Q: The target is the bacterial periplasmic mercury ion-binding protein.

Target sequence: MKKLVALVALVTLTSPLWAATQTVTLSVPDMNCAACPITVKKALTKVSGVSKTEVNLDRREAKVTFDDAKTSVDALRLATKDAGYPATLVGAVK

Starting minibinder: SNSEYQEAVIDIILKIMHSIEKILPEGKASKKELLIMLAITLALRKIIKRNKKHASDENREYFEDLEKAAKALEKEIRKRIKNQ

Modelled complex:
């Protein structure tokens, strides 16, 4: 029993309580060419903490999955802005 | 490293394609200029295909996307040449 309590304490001390995977959608209105989505995807994927980037040219949107302990929406938006594709967070009131 | 080389190739191809895609909608390109753009685009398709075969899994996805984009660009240039 004492060893089990020690193991549980060790796991709780080493577990990252703040690590959460988030998925957001960015509107990228300047994405208007065949090569545009590739540049946007590359810029977003290079951000540390991004695990998935899905870009839709027809909707002019990028869906980004990331670790919110490593990066943020503001960092994602900065990356696309620096690549020449200013982006805004798609928000909806429901 | 090999991955860094491939990333540089991707960036160069993107810059060339963006340059063509910026000029093409303006409608000011002469037929001679369109033929040059077509030749460049065909060369890019060959480069993309060769690099895709030897690319890392991550970079292979970029070369696949580039291949699709280059085919779309070629189609648009050929359409413009035909329409003069």
């Amino acid at each position: 029993m004492k060893k089990l309590v020690a193991l549980v304490a060790l796991v709780t001390l080493t577990s990252p309580l703040w690590a959460a995977t988030q998925t957001v959608t960015l509107s990228v209105p300047d994405m208007n060419c065949a090569a545009c989505p590739i540049t946007v995807k590359k810029a977003l994927t290079k951000v540390s903490g991004v695990s998935k980037t899905e870009v839709n040219l027809d909707r002019r949107e990028a869906k980004v999955t990331f670790d919110d302990a490593k990066t943020s929406v503001d960092a994602l938006r900065l990356a696309t802005k620096d690549a020449g594709y200013p982006a805004t967070l798609v928000g909806a009131v429901k | 490293s090999n991955s860094e080389y491939q990333e540089a190739v991707i960036d160069i191809i993107l810059k060339i394609m963006h340059s063509i895609e910026k000029i093409l909608p303006e409608g000011k390109a002469s037929k001679k200029e369109l033929l040059i753009m077509l030749a460049i685009t065909l060369a890019l398709r060959k480069i993309i295909k060769r690099n895709k075969k030897h690319a890392s899994d991550e970079n292979r996805e970029y070369f696949e996307d580039l291949e699709k984009a280059a085919k779309a660009l070629e189609k648009e240039i050929r359409k413009r040449i035909k329409n003069q």

All structures and binding outcomes here are predictions, with no affinity measurements behind them.

What does H18F, in the binder's first helix, do?

A: Its predicted effect is negative, so the starting design remains the incumbent, the best so far. Histidine rests against target A35 and C36 and hydrogen-bonds to T39. Phenylalanine keeps the packing and adds target C33, but loses that bond. The larger ring may fit poorly here.

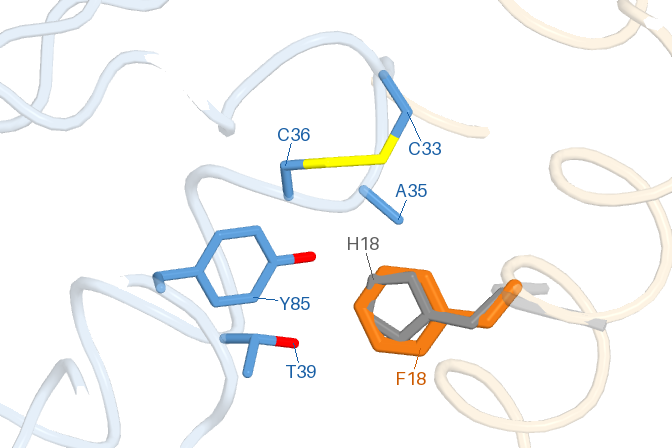
H18F beside target C33, A35, C36, T39 and Y85, with the old side chain in gray, the new one in orange and target residues in blue. Throughout, dashed lines are the polar contacts of just the one model drawn; some don't hold up in repeat predictions, and the text doesn't count them.

Q: And H18S, at the same position?

A: The predicted effect is about neutral, and the incumbent stays. Serine makes no lasting contact with the target. Histidine's contacts therefore seem to bring little net benefit, and the lost hydrogen bond alone is unlikely to explain the phenylalanine result.

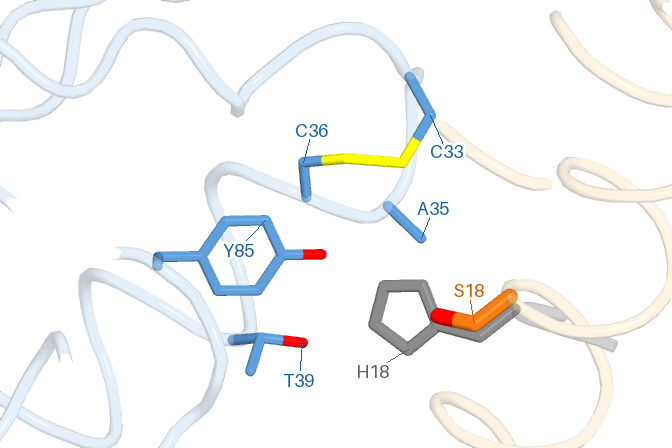
H18S with target C33, A35, C36, T39 and Y85.

Q: What about E7S, earlier in the first helix?

A: This change has a positive predicted effect, and the mutant becomes the incumbent. Glutamate only grazes target K42 and K46, whereas serine hydrogen-bonds to K42. A short, well-placed polar group may be worth more than an opposite charge held loosely nearby.

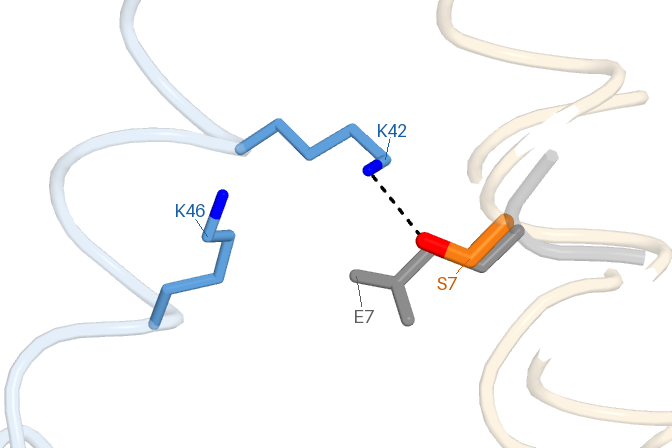
E7S with target K42 and K46.

Q: How does L73V, in the third helix, fare?

A: The predicted effect is positive, so it is carried forward with E7S. Leucine has no persistent target contact, and the smaller valine just brushes target A34. So faint a contact does not explain the gain.

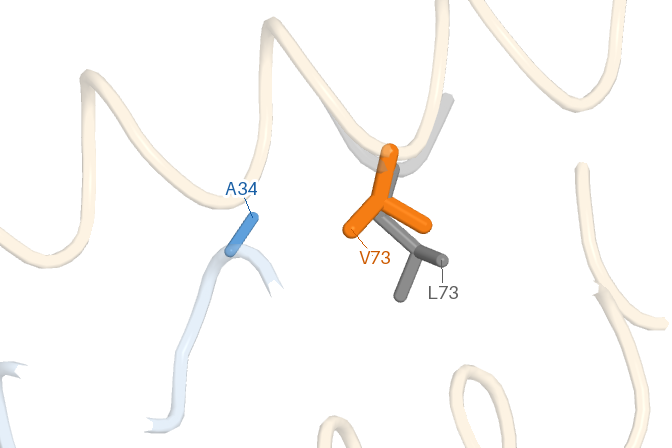
L73V near target A34.

Q: What happens with L14I in the first helix?

A: It has a strongly negative predicted effect, and leucine stays. Both side chains lie against target I38, so the contacts do not account for the difference. Isoleucine branches closer to the backbone, and that shape may be hard to accommodate here.

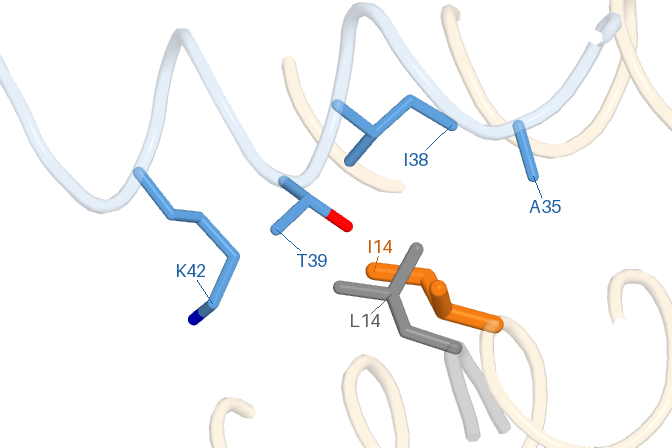
L14I with target A35, I38, T39 and K42.

Q: And E61Y in the third helix?

A: The predicted effect is negative, and the change is dropped. Glutamate forms a salt bridge with target K41, which tyrosine scarcely reaches. Losing the charge pair is the likely cost.

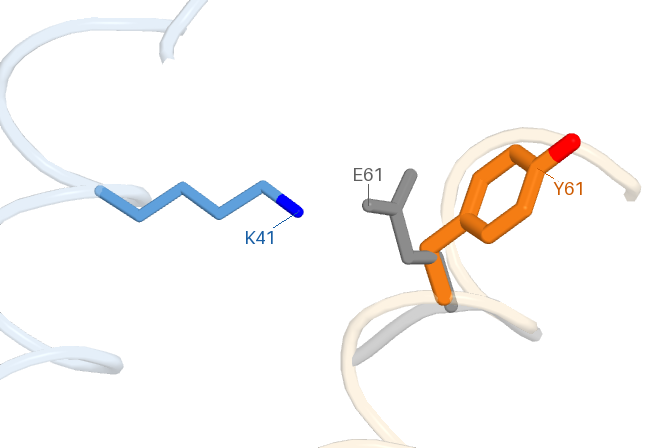
E61Y beside target K41.

Q: What does E21W do in the first helix?

A: Against the incumbent, its predicted effect is strongly negative. Glutamate sits against target C33 and A34 and hydrogen-bonds to the backbone of A34 and A35. Tryptophan retains the packing but bonds to the backbone of target N32 instead. A carboxylate suits the exposed backbone NH groups where a target helix begins, a role that tryptophan probably cannot fill.

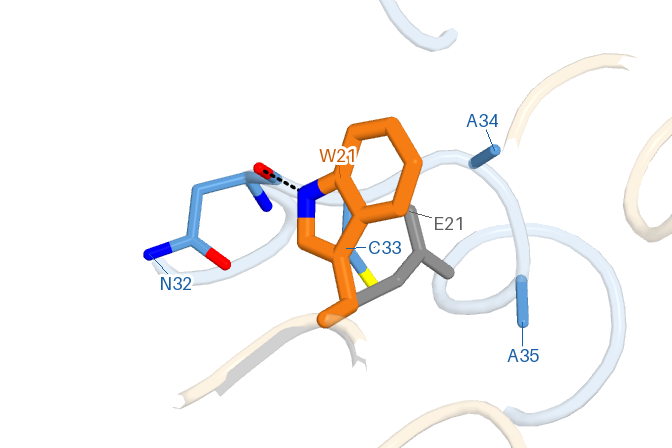
E21W with target N32, C33, A34 and A35.

Q: How about Y62K in the third helix?

A: The predicted effect is strongly negative, leaving the incumbent in place. Tyrosine lies against target K41 and K42. The mutant cannot be placed reliably on the target, so its contacts are unknown, though repulsion among the lysines is plausible.

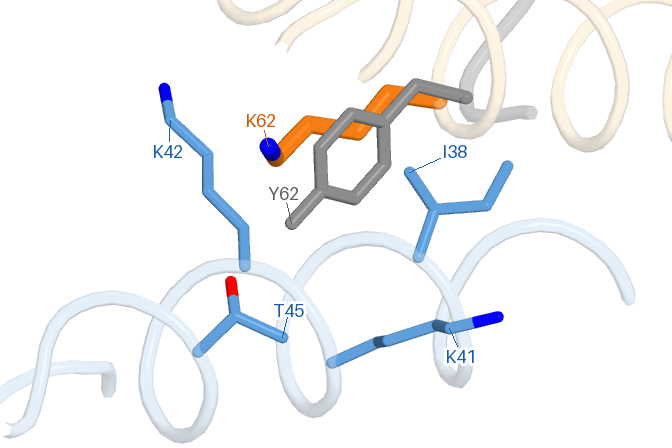
Y62K with target I38, K41, K42 and T45.

Q: What comes of D11L in the first helix?

A: A large negative effect is predicted, and aspartate is retained. Its salt bridge with target K42 gives way to nonpolar contact with the same lysine. Touching that residue is apparently no substitute for pairing with its charge.

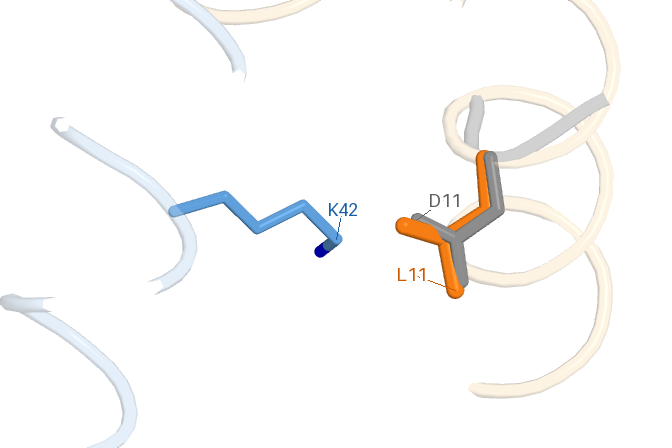
D11L beside target K42.

Q: Back at binder position 21, what does E21S do?

A: Its predicted effect is negative, so glutamate stays. Serine still meets target C33 but loses the packing against A34 and the backbone hydrogen bonds to A34 and A35, probably because it is too short. Tryptophan also loses those bonds, and its bulk may explain its heavier penalty.

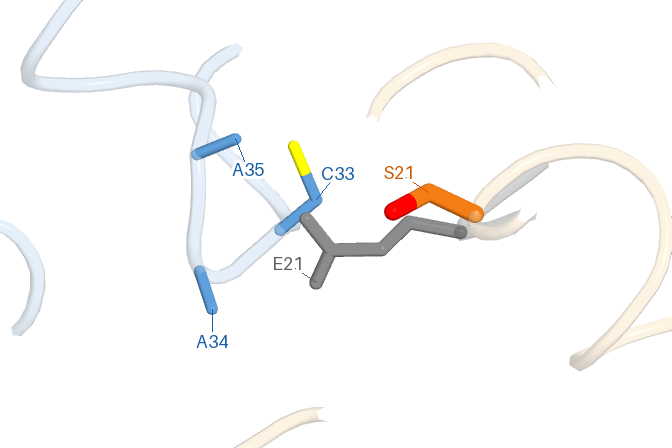
E21S with target C33, A34 and A35.

Q: And L66M in the third helix?

A: The prediction is essentially unchanged, and the incumbent stands. Methionine rests on target I38 as leucine does, suggesting that either hydrophobic side chain can cover this spot.

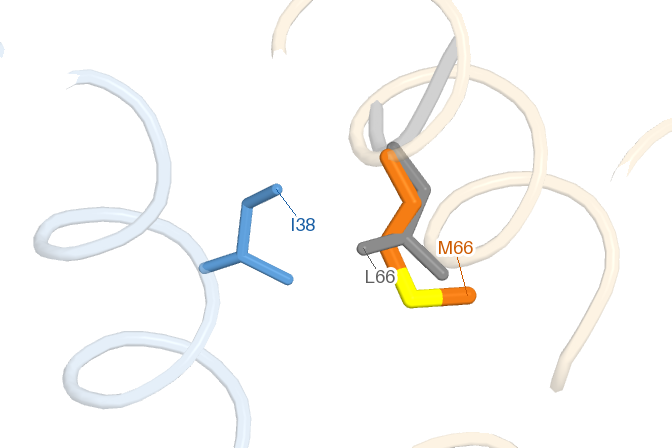
L66M beside target I38.

Q: What is the outcome for Y62E?

A: The predicted effect is strongly negative, and tyrosine is kept. Glutamate touches target K42 and gains a salt bridge to it, but gives up the contact with K41. Since both charges do badly at this position, the broad ring lying across the lysines seems to matter more than charge.

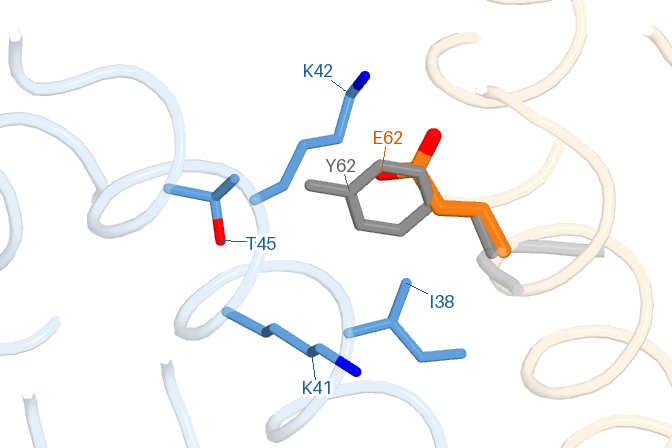
Y62E with target I38, K41, K42 and T45.

Q: Returning to the first helix, what about H18I?

A: Here the predicted effect is positive, and H18I joins E7S/L73V in the incumbent. In the E7S/L73V model, histidine only skims target C33, C36 and Y85, without its original bond to T39. Isoleucine settles against target A35, and binder L14 and A69 gain contact with that alanine too. A compact hydrophobic group may let the surfaces close together, where phenylalanine is too bulky and serine offers too little.

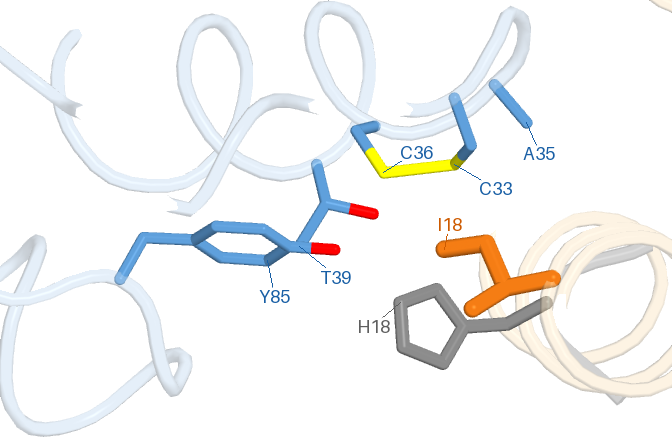
H18I with target C33, A35, C36, T39 and Y85.

Q: What does D57P do in the third helix?

A: It is roughly neutral in predicted effect and is not adopted. Neither residue is in steady contact with the target. The position lies near the start of its helix, where proline is often tolerated.

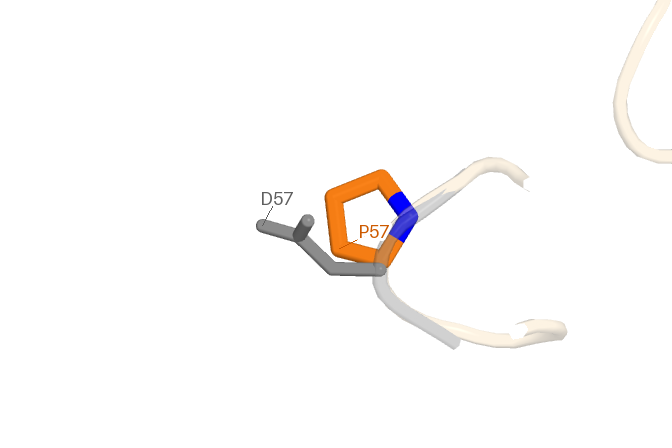
D57P, with no target residue close enough to be drawn.

Q: How does Y62F compare with the incumbent?

A: Little difference is predicted, so tyrosine remains. Phenylalanine keeps the contacts with target K41 and K42 and adds T45, while binder I18 picks up target C33. These additions bring no clear gain, but the result suggests that the ring matters and the hydroxyl is dispensable.

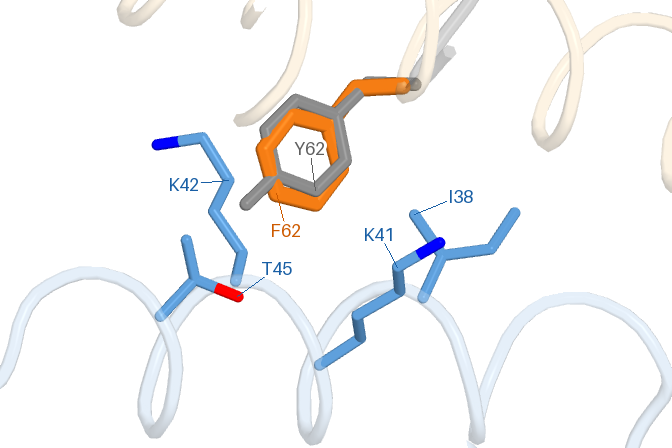
Y62F with target I38, K41, K42 and T45.

Q: And S7P in the first helix?

A: The predicted effect is strongly negative, and serine stays. Proline loses the hydrogen bond to target K42 and makes no stable contact in its place. Lacking a backbone NH, it may also distort the helix leading into binder I10 and D11, which both meet that lysine.

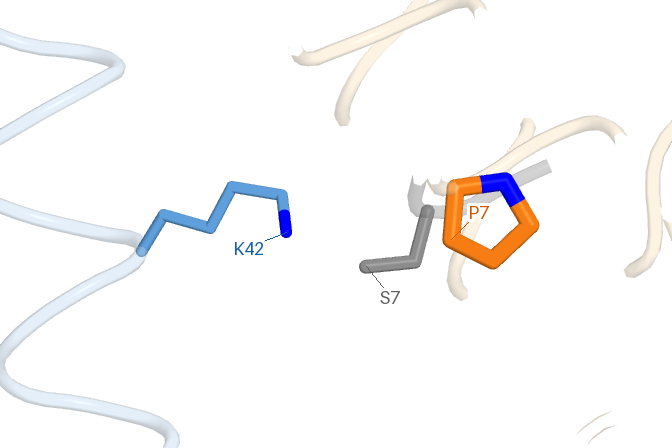
S7P near target K42.

Q: What happens with A69W in the third helix?

A: This mutant is set aside, with a strongly negative predicted effect. Alanine fits against target A34 and A35. With tryptophan there is no dependable model of the complex, so a lack of room for the large ring is only an inference.

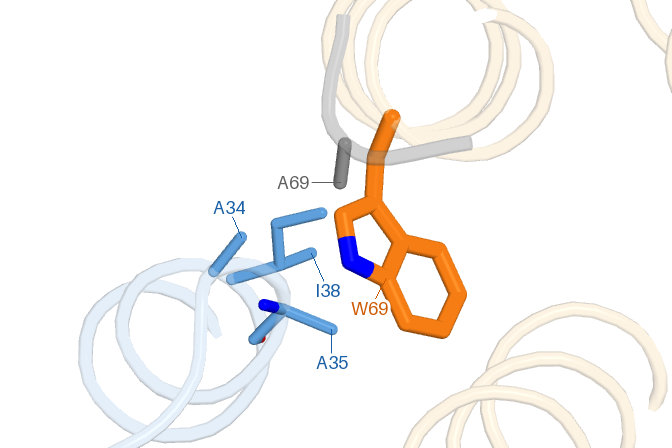
A69W with target A34, A35 and I38.

Q: Which design is best overall?

A: It is E7S/H18I/L73V. Together these changes have a strongly positive predicted effect relative to the start, and the interface is modelled with confidence.

Its sequence: SNSEYQSAVIDIILKIMISIEKILPEGKASKKELLIMLAITLALRKIIKRNKKHASDENREYFEDLEKAAKAVEKEIRKRIKNQ

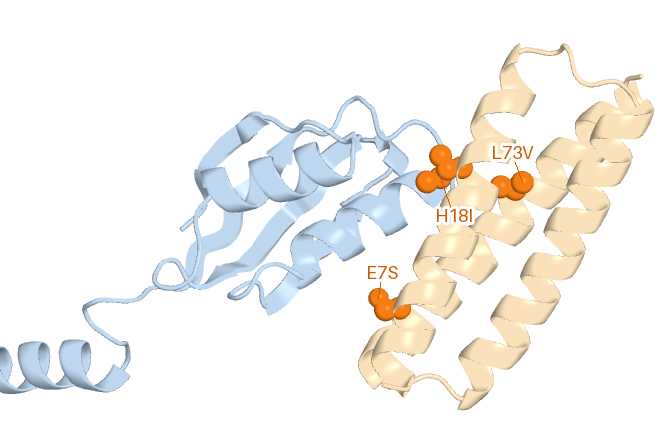
The whole final complex, with the target in pale blue, the binder in pale orange and the side chains changed by E7S/H18I/L73V as orange spheres.

Q: What does this target want from a binder?

A: The predictions favor a closely fitted hydrophobic patch over target A34, A35 and I38, supplied by binder L14, M17 and I18 in the first helix and L66 and A69 in the third. Shape appears to count: leucine is preferred to isoleucine at 14, isoleucine is the best of those tried at 18, and small alanine suits 69, while 66 also accepts methionine. Valine is favored over leucine at binder position 73, for unclear reasons.

Around that patch, they favor specific polar partners. Binder E21 bonds to the backbone of target A34 and A35. Binder S7 and D11 engage target K42, with binder I10 alongside, and binder E61 and D65 pair with target K41. An aromatic ring at binder position 62, tyrosine or phenylalanine, spans both lysines. The roles of binder I10, M17 and D65 rest on modelled contacts alone.

The predictions argue against large rings at binder positions 18, 21 and 69, giving up the acids at 11, 21 or 61, a charged side chain at 62, and proline at 7.